The target is a DUF309 domain-containing protein from Pseudomonadota.

Target sequence: MNHEFAWDELELLWNANNFGAVHDWLGERWNYQIQTRPAGHEDPDAQFLQGLAFAALAFYFTQNHNQDGAALLAEDGLARLARFLPVYRGLEVAPVLETLHTLRPLLEGLEHEADCPMQPFVFNKLAYQVIN

Starting binder: SAVEERAEYLKEAQKTRGIVARELRTDGSISPEIRSALERAISTLEKAKAGLERQIASGDLSPAGQAAAEQMAEDIGKMLWYLRTLLIEALS

Co-folded model of the target and the binder:
Amino acid sequence: MNHEFAWDELELLWNANNFGAVHDWLGERWNYQIQTRPAGHEDPDAQFLQGLAFAALAFYFTQNHNQDGAALLAEDGLARLARFLPVYRGLEVAPVLETLHTLRPLLEGLEHEADCPMQPFVFNKLAYQVIN
Amino acid sequence: SAVEERAEYLKEAQKTRGIVARELRTDGSISPEIRSALERAISTLEKAKAGLERQIASGDLSPAGQAAAEQMAEDIGKMLWYLRTLLIEALS
């Protein structure tokens, strides 16, 4: 594997739906990059990791039925990840956006009603290109 | 109870976070009032998490109380990360 982000490590956590650990994995790497990269927070790799971390937080809070913030996190993740379509650093971005879009009816419902779907959400698996 | 009080702090921080995230996404900046609310939410959650961690470390909680405090500290930690990233963005 010749990608810089060790997506195979993230895949283990992501595909187990352990989005608390996914968020922690992403946040640690984001913190490292903003401290070591010349552009800091503005670095495109840091921006991508931040977008993925927002998605992971949306999924984490959705799983925990703590819903007031999940809607805005999902909107934020969508907005931040869209510019990295179709693939960034080997990671396929569309499957993540698809799951965030599945949360959209919840976003509309939460803003107008207290209703929250009782059904578990299906989270797409992490997909990335294997090079070599 | 202490866990219930901290859950309320977390709910208020989630509302503040939503307002901040939306303003940054649409306007590229936040008002001084909203920035102050963000800084207060961060400070409140930092103190709340530290208090929970002291209770967890004390050994004085029931098994159910221990589990609830650990879950709340985890949720607060994740919200703190998000709030801090928004503050960095707002200052840039």

All structures and binding outcomes here are computed predictions, not experimental measurements.

The first design puts A21E and R25L into helix 1 of the template, meaning the best binder so far, initially the starting one. Both original residues graze target D76, and R25 also grazes target A79. If these mutations are introduced, binding is predicted to weaken. E21 forms a salt bridge with target R80 but lies against the negative D76, while L25 has no lasting contact. Charge repulsion, loss of the arginine or both may be responsible.

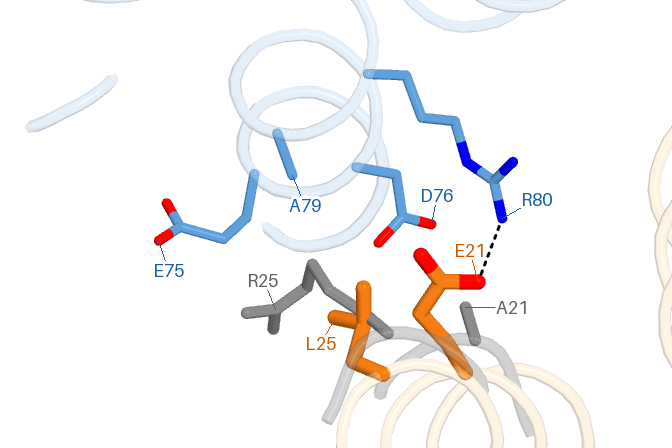
A21E and R25L, with old side chains in gray, new ones in orange, and target E75, D76, A79 and R80 in blue. Dashes in these pictures mark polar contacts in a single prediction; the text counts only contacts that most of the models share.

E74L and K78L remove charges from helix 3. E74 only brushes target Y60, whereas K78 lies against target G20, H23, L57 and Y60 and forms a salt bridge with D24. Compared with the template, the pair is predicted to reduce affinity sharply. The binder can no longer be placed reliably. The lysine is the likelier loss, since leucine cannot pair with an aspartate, though neither mutation is tested alone.

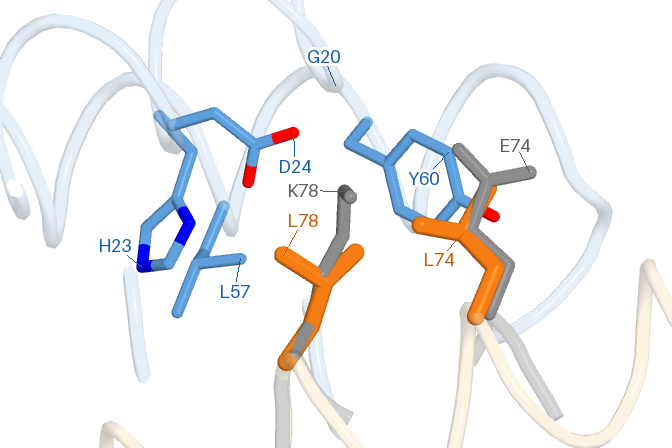
K78L and E74L with target G20, H23, D24, L57 and Y60.

The next design carries Q14H and E89K. Q14, in helix 1, skims target N66, D68 and G69, and E89, in helix 3, rests on target H41 and pairs with R80. This variant is expected to bind less strongly. H14 settles against target G69, and binder Q71 gains a hydrogen bond to target N64. K89, however, puts a positive charge beside R80, probably turning attraction into repulsion.

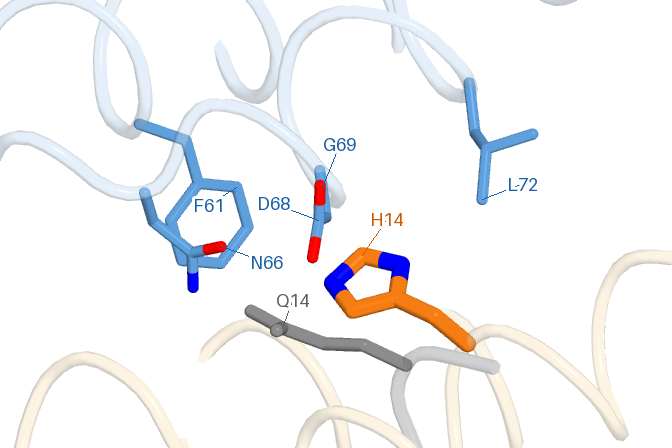
Q14H with target F61, N66, D68, G69 and L72.

R25L and E89Q replace the arginine near target D76 and A79 and the glutamate that meets target H41 and R80. If both enter the binder, modelled binding weakens. L25 again has no stable partner, and Q89 hydrogen-bonds to R80. A neutral amide may be a poor substitute for the salt bridge, but R25L could share the blame.

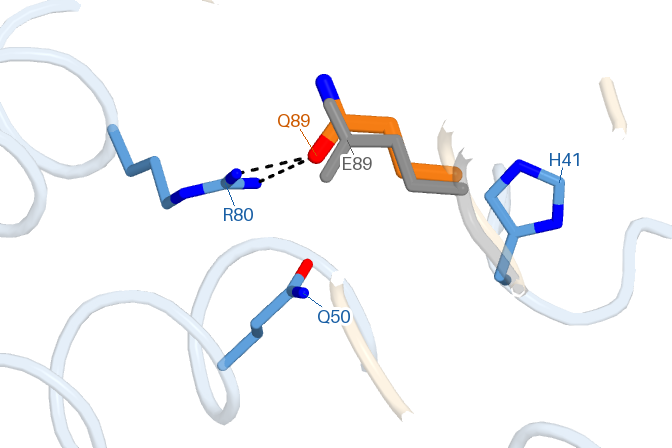
E89Q with target H41, Q50 and R80.

A21Y puts a large aromatic residue where alanine just reaches target D76. The mutation is predicted to preserve affinity, and the template stays as it is. Y21 lies against target E75 and D76, and binder Q14 gains a hydrogen bond to target N66. Covering these acidic side chains with a ring apparently earns little.

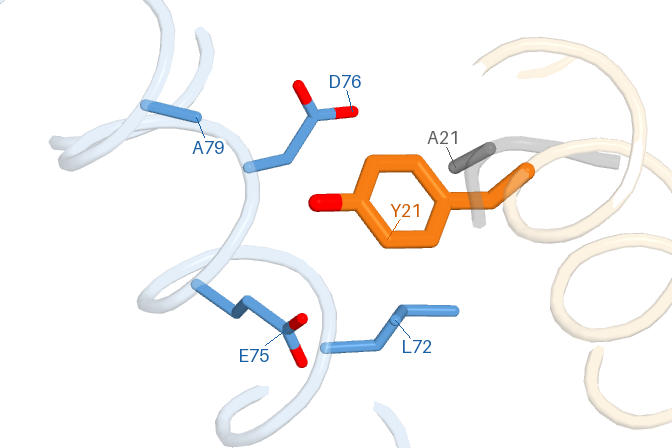
A21Y with target L72, E75, D76 and A79.

D75I and K78R both fall in helix 3. D75 hydrogen-bonds to target Y60 and touches F61, while K78 runs past target H23 and L57 and pairs with D24. The variant probably binds less strongly, according to the prediction. R78 keeps the lysine's contacts and adds a hydrogen bond to Y60. I75 only leans on Y60, and binder Q71 moves its hydrogen bond from Y60 to target N64. The disturbed bonding around Y60 is a plausible cause, although arginine's bulk may also matter.

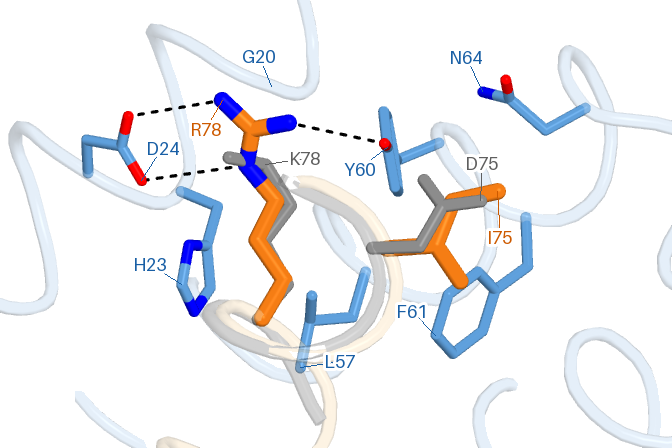
K78R and D75I with target residues including D24, Y60, F61 and N64.

Q71W and W81I add one tryptophan to helix 3 and remove another. Q71 hydrogen-bonds to target Y60, and W81 nestles among target H23, G27, W30, A53, F54 and L57. If both mutations are made, binding is expected to weaken greatly. No dependable model of the complex emerges. Isoleucine probably cannot fill the space of the broad indole ring, though the effect of Q71W cannot be separated out.

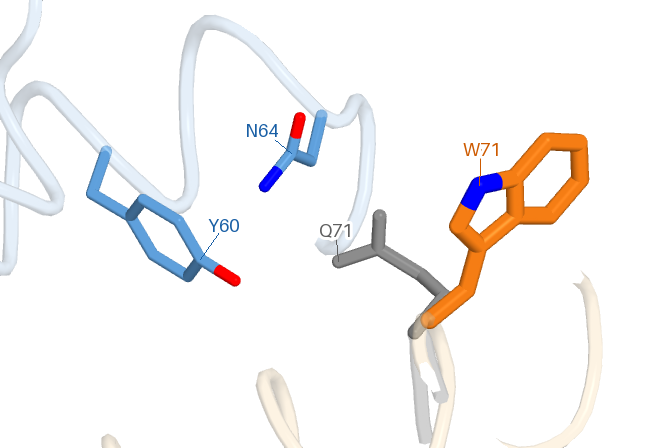
Q71W laid onto the template's pose, with target Y60 and N64.

W81S and I88S swap two hydrophobic residues of helix 3 for small polar ones. W81 occupies the pocket around target W30, F54 and L57, and I88 touches target W30 and H41. Relative to the template, the predicted affinity falls steeply. The binder's position becomes uncertain, plausibly because serines leave this largely nonpolar surface uncovered.

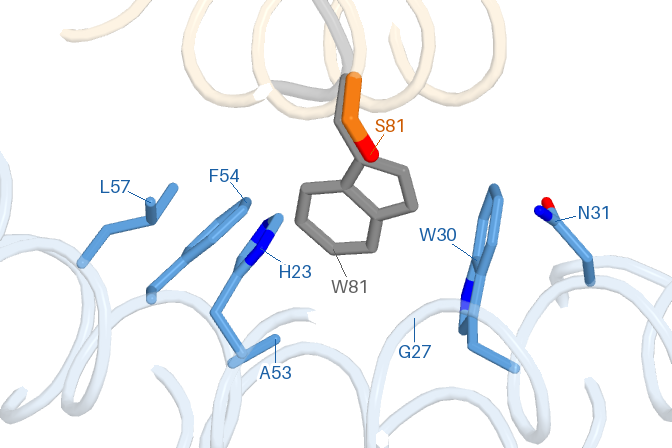
W81S laid onto the template's pose, with target residues including H23, W30, F54 and L57.

K78V and Y82W change the partner of target D24 and the tyrosine one turn along, which contacts target F54, L57 and L73 and hydrogen-bonds to D76. This variant is predicted to bind far less strongly. Its placement is too uncertain to give contacts. Valine cannot make the salt bridge, and tryptophan is bulkier than tyrosine and lacks its hydroxyl, so either could be at fault.

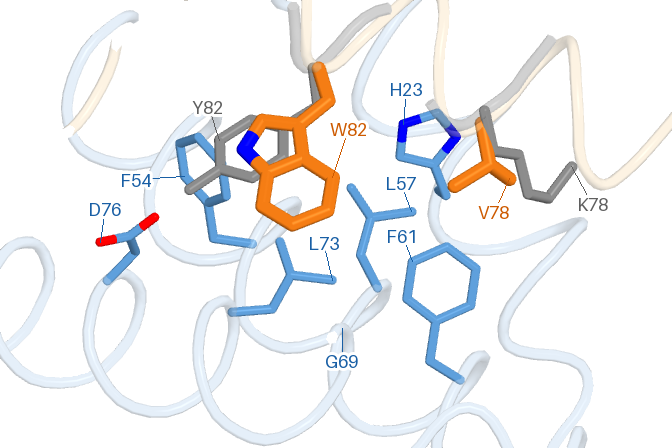
K78V and Y82W with target residues including H23, F54, L57, L73 and D76.

Y82K and E89N alter the tyrosine bonded to target D76 and the glutamate paired with target R80. If they are introduced, computed binding drops a long way. The binder again has no well-defined position. Losing aromatic packing and a salt bridge together probably removes too much of the interface.

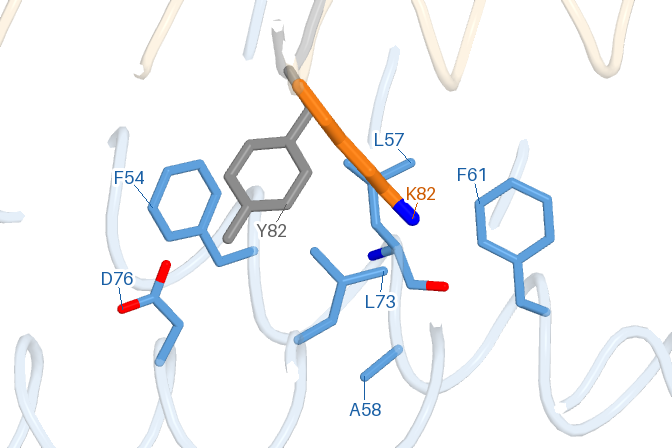
Y82K laid onto the template's pose, with target residues including F54, L57, L73 and D76.

A21H and W81H place histidines at the alanine near target D76 and at the tryptophan in the target pocket. Against the template, the pair is predicted to reduce affinity severely. H21 gains a hydrogen bond to D76, and binder T85 and E89 reach target Q50, but H81 keeps only target H23 and W30. The smaller, more polar ring likely underfills the pocket.

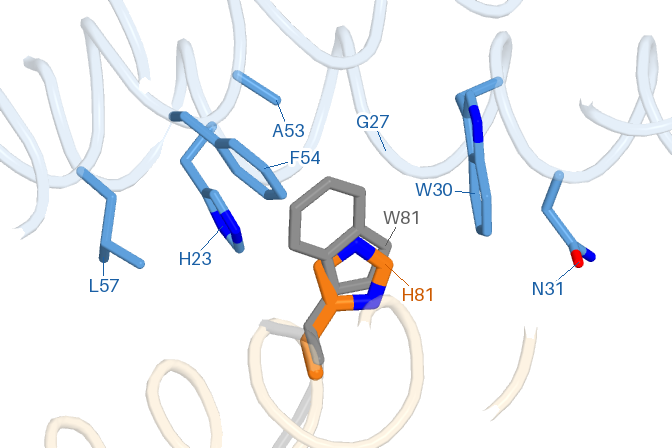
W81H with target residues including H23, G27, W30, A53, F54 and L57.

M79V and I88W follow, both in helix 3. M79 rests on target F61, and I88 on target W30 and H41. The variant is expected to bind less strongly. V79 still touches F61, while W88 keeps H41 but leaves W30. That lost contact may matter, as may valine's lower preference for helices.

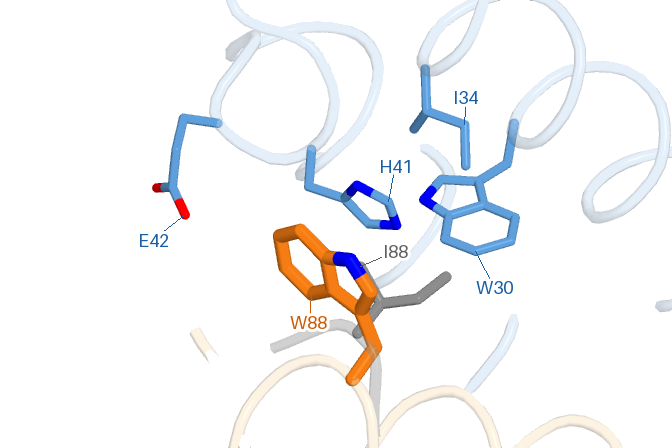
I88W with target W30, I34, H41 and E42.

T85S removes a methyl group from a helix 3 residue that sits against target W30. If this mutation is introduced, binding is predicted to improve, and the design becomes the template. S85 still touches W30. Elsewhere, binder L86 meets target F54 and binder Q14 hydrogen-bonds to target N66, while binder W81 loses target L57. The unbranched side chain may let the helix settle a little differently.

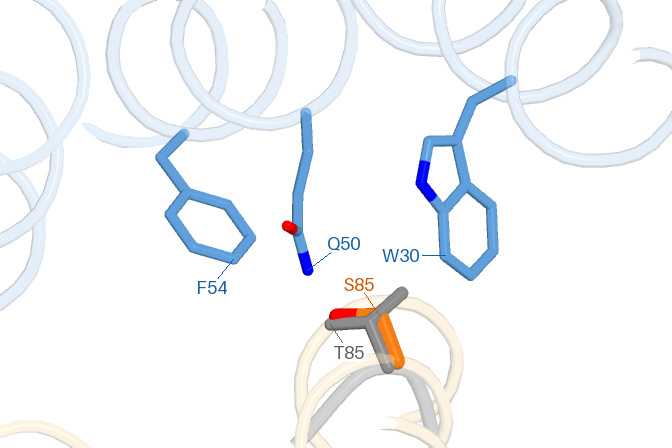
T85S with target W30, Q50 and F54.

E74D and L86I are conservative mutations in helix 3, where the template's E74 now lies against target Y60 and its L86 against target F54. They are predicted to preserve affinity and are not carried forward. The shorter D74 scarcely reaches Y60, I86 keeps F54, and binder W81 and I88 pick up target Q50 and H41, respectively. Small gains and losses may cancel.

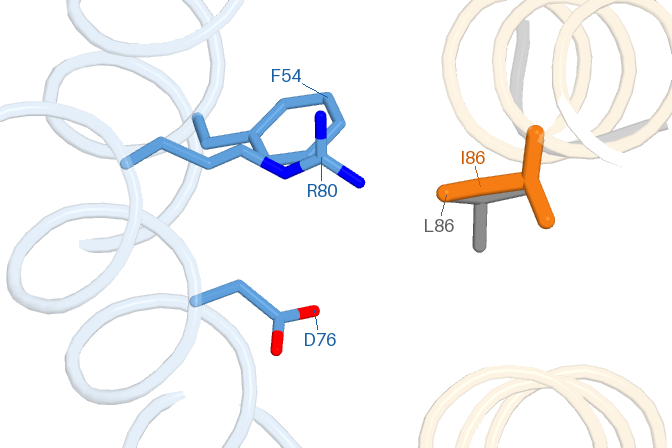
L86I with target F54, D76 and R80.

E74P and L86F change the same neighbours of target Y60 and F54. This variant probably binds less strongly, as modelled. P74 makes no steady contact, and F86 leaves F54 and only grazes target D76 and R80. Binder Q71 loses its bond to Y60, and binder R17 loses target L73. Proline may distort the helix, and phenylalanine may fit less well than leucine.

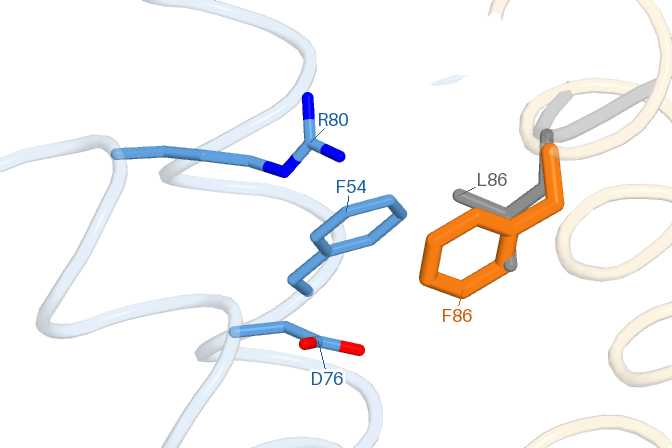
L86F with target F54, D76 and R80.

Q14E gives a negative charge to a residue that now hydrogen-bonds to target N66 and touches G69. If it is introduced, predicted binding stays about the same, so the template is unchanged. E14 keeps the bond to N66 but not the G69 contact, and binder E74 slips off target Y60. An amide and a carboxylate seem to serve equally here.

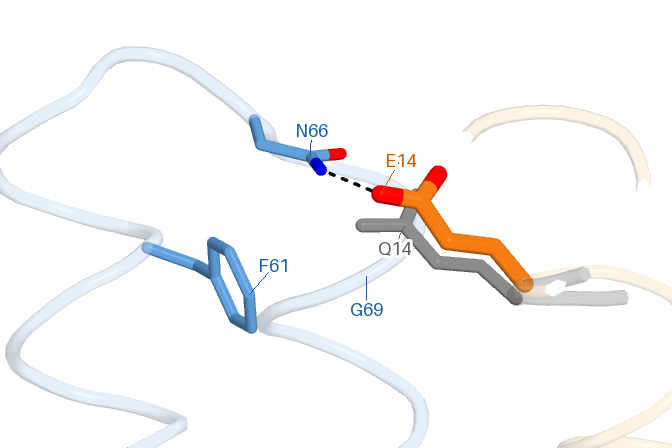
Q14E with target F61, N66 and G69.

A21H and E89L replace the alanine beside target D76 and the glutamate that engages target H41 and R80. Compared with the template, they are predicted to reduce affinity. H21 touches target E75 and hydrogen-bonds to D76, but L89 only skims target H41, Q50 and R80. The missing salt bridge is the likelier cause, in line with the other designs that mutate E89.

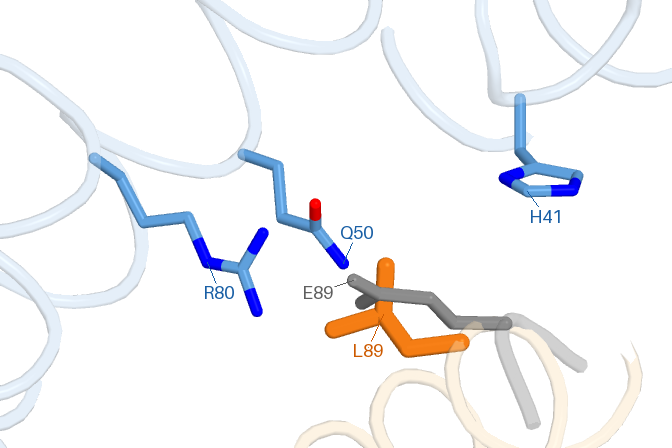
E89L with target H41, Q50 and R80.

R17V and S85Y shrink a helix 1 residue lying on target L72 and L73 and enlarge the serine on target W30. The variant is expected to bind more strongly and becomes the template. V17 keeps only L72, while Y85 spreads over target W30, Q50, F54 and R80 and hydrogen-bonds to Q47. Binder W81 regains target L57 as binder Y82 loses it. The wider contact at position 85 could help, but so could R17V, and this design cannot tell them apart.

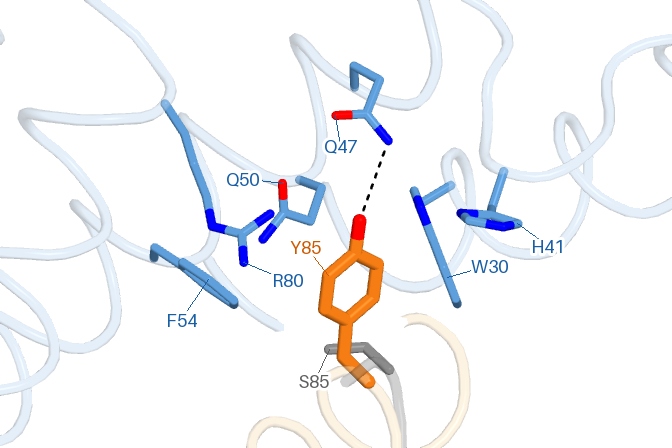
S85Y with target W30, H41, Q47, Q50, F54 and R80.

R6A and Y85S remove a helix 1 arginine with no stable target contact and the tyrosine spanning target W30, Q47, Q50, F54 and R80. If both are introduced, binding is predicted to improve, and both are kept. S85 touches W30 and hydrogen-bonds to Q50, and binder Q71 bonds to target N64, while binder V17 and I88 lose target L72 and H41, respectively. These contacts do not clearly explain the gain. Alanine may act indirectly by favoring the helix, and serine is not shown to be better than tyrosine on its own.

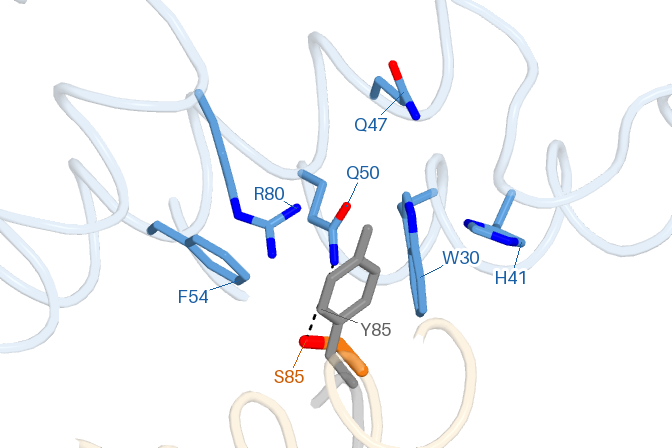
Y85S with target W30, H41, Q47, Q50, F54 and R80.

This design is the best overall. It differs from the start by R6A, R17V and T85S, has a confidently modelled interface, and is predicted to bind far better.

Final binder: SAVEEAAEYLKEAQKTVGIVARELRTDGSISPEIRSALERAISTLEKAKAGLERQIASGDLSPAGQAAAEQMAEDIGKMLWYLRSLLIEALS

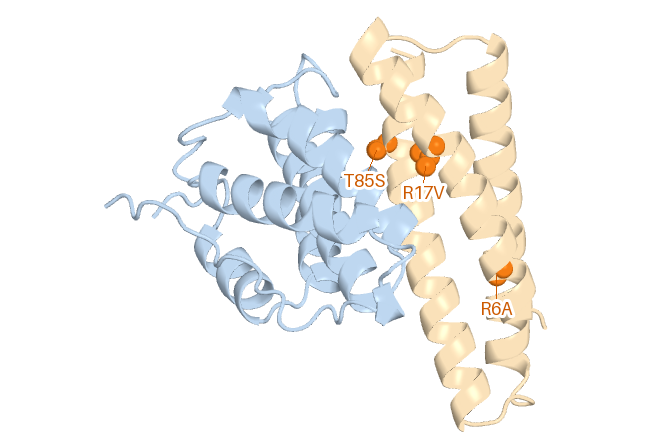
The whole final complex, with the target in pale blue, the binder in pale orange and side chains that differ from the start as orange spheres.

The predictions favor a binder whose helix 3 offers an aromatic center flanked by charges. Position 81 suits a large ring, with tryptophan filling the pocket of target H23, G27, W30, A53, F54 and L57. Position 82 suits tyrosine, which covers target F54 and L73 and bonds to D76. On either side, binder K78 pairs with target D24 and binder E89 with target R80. These preferences are inferred from double mutants, but every design that changes one of the four fares worse.

Around that center, the favored design hydrogen-bonds to target Y60 through binder Q71 and D75, and sets its hydrophobic M79 and I88 on target F61 and W30, respectively. Its R25 forms salt bridges with target E75 and D76. Serine is preferred to threonine at position 85, where tyrosine is also accommodated. Q14E, A21Y and the E74D and L86I pair make little difference. The predictions argue against small replacements for binder W81, removing either flanking salt bridge, proline within helix 3, a negative charge beside target D76 and a positive one beside target R80.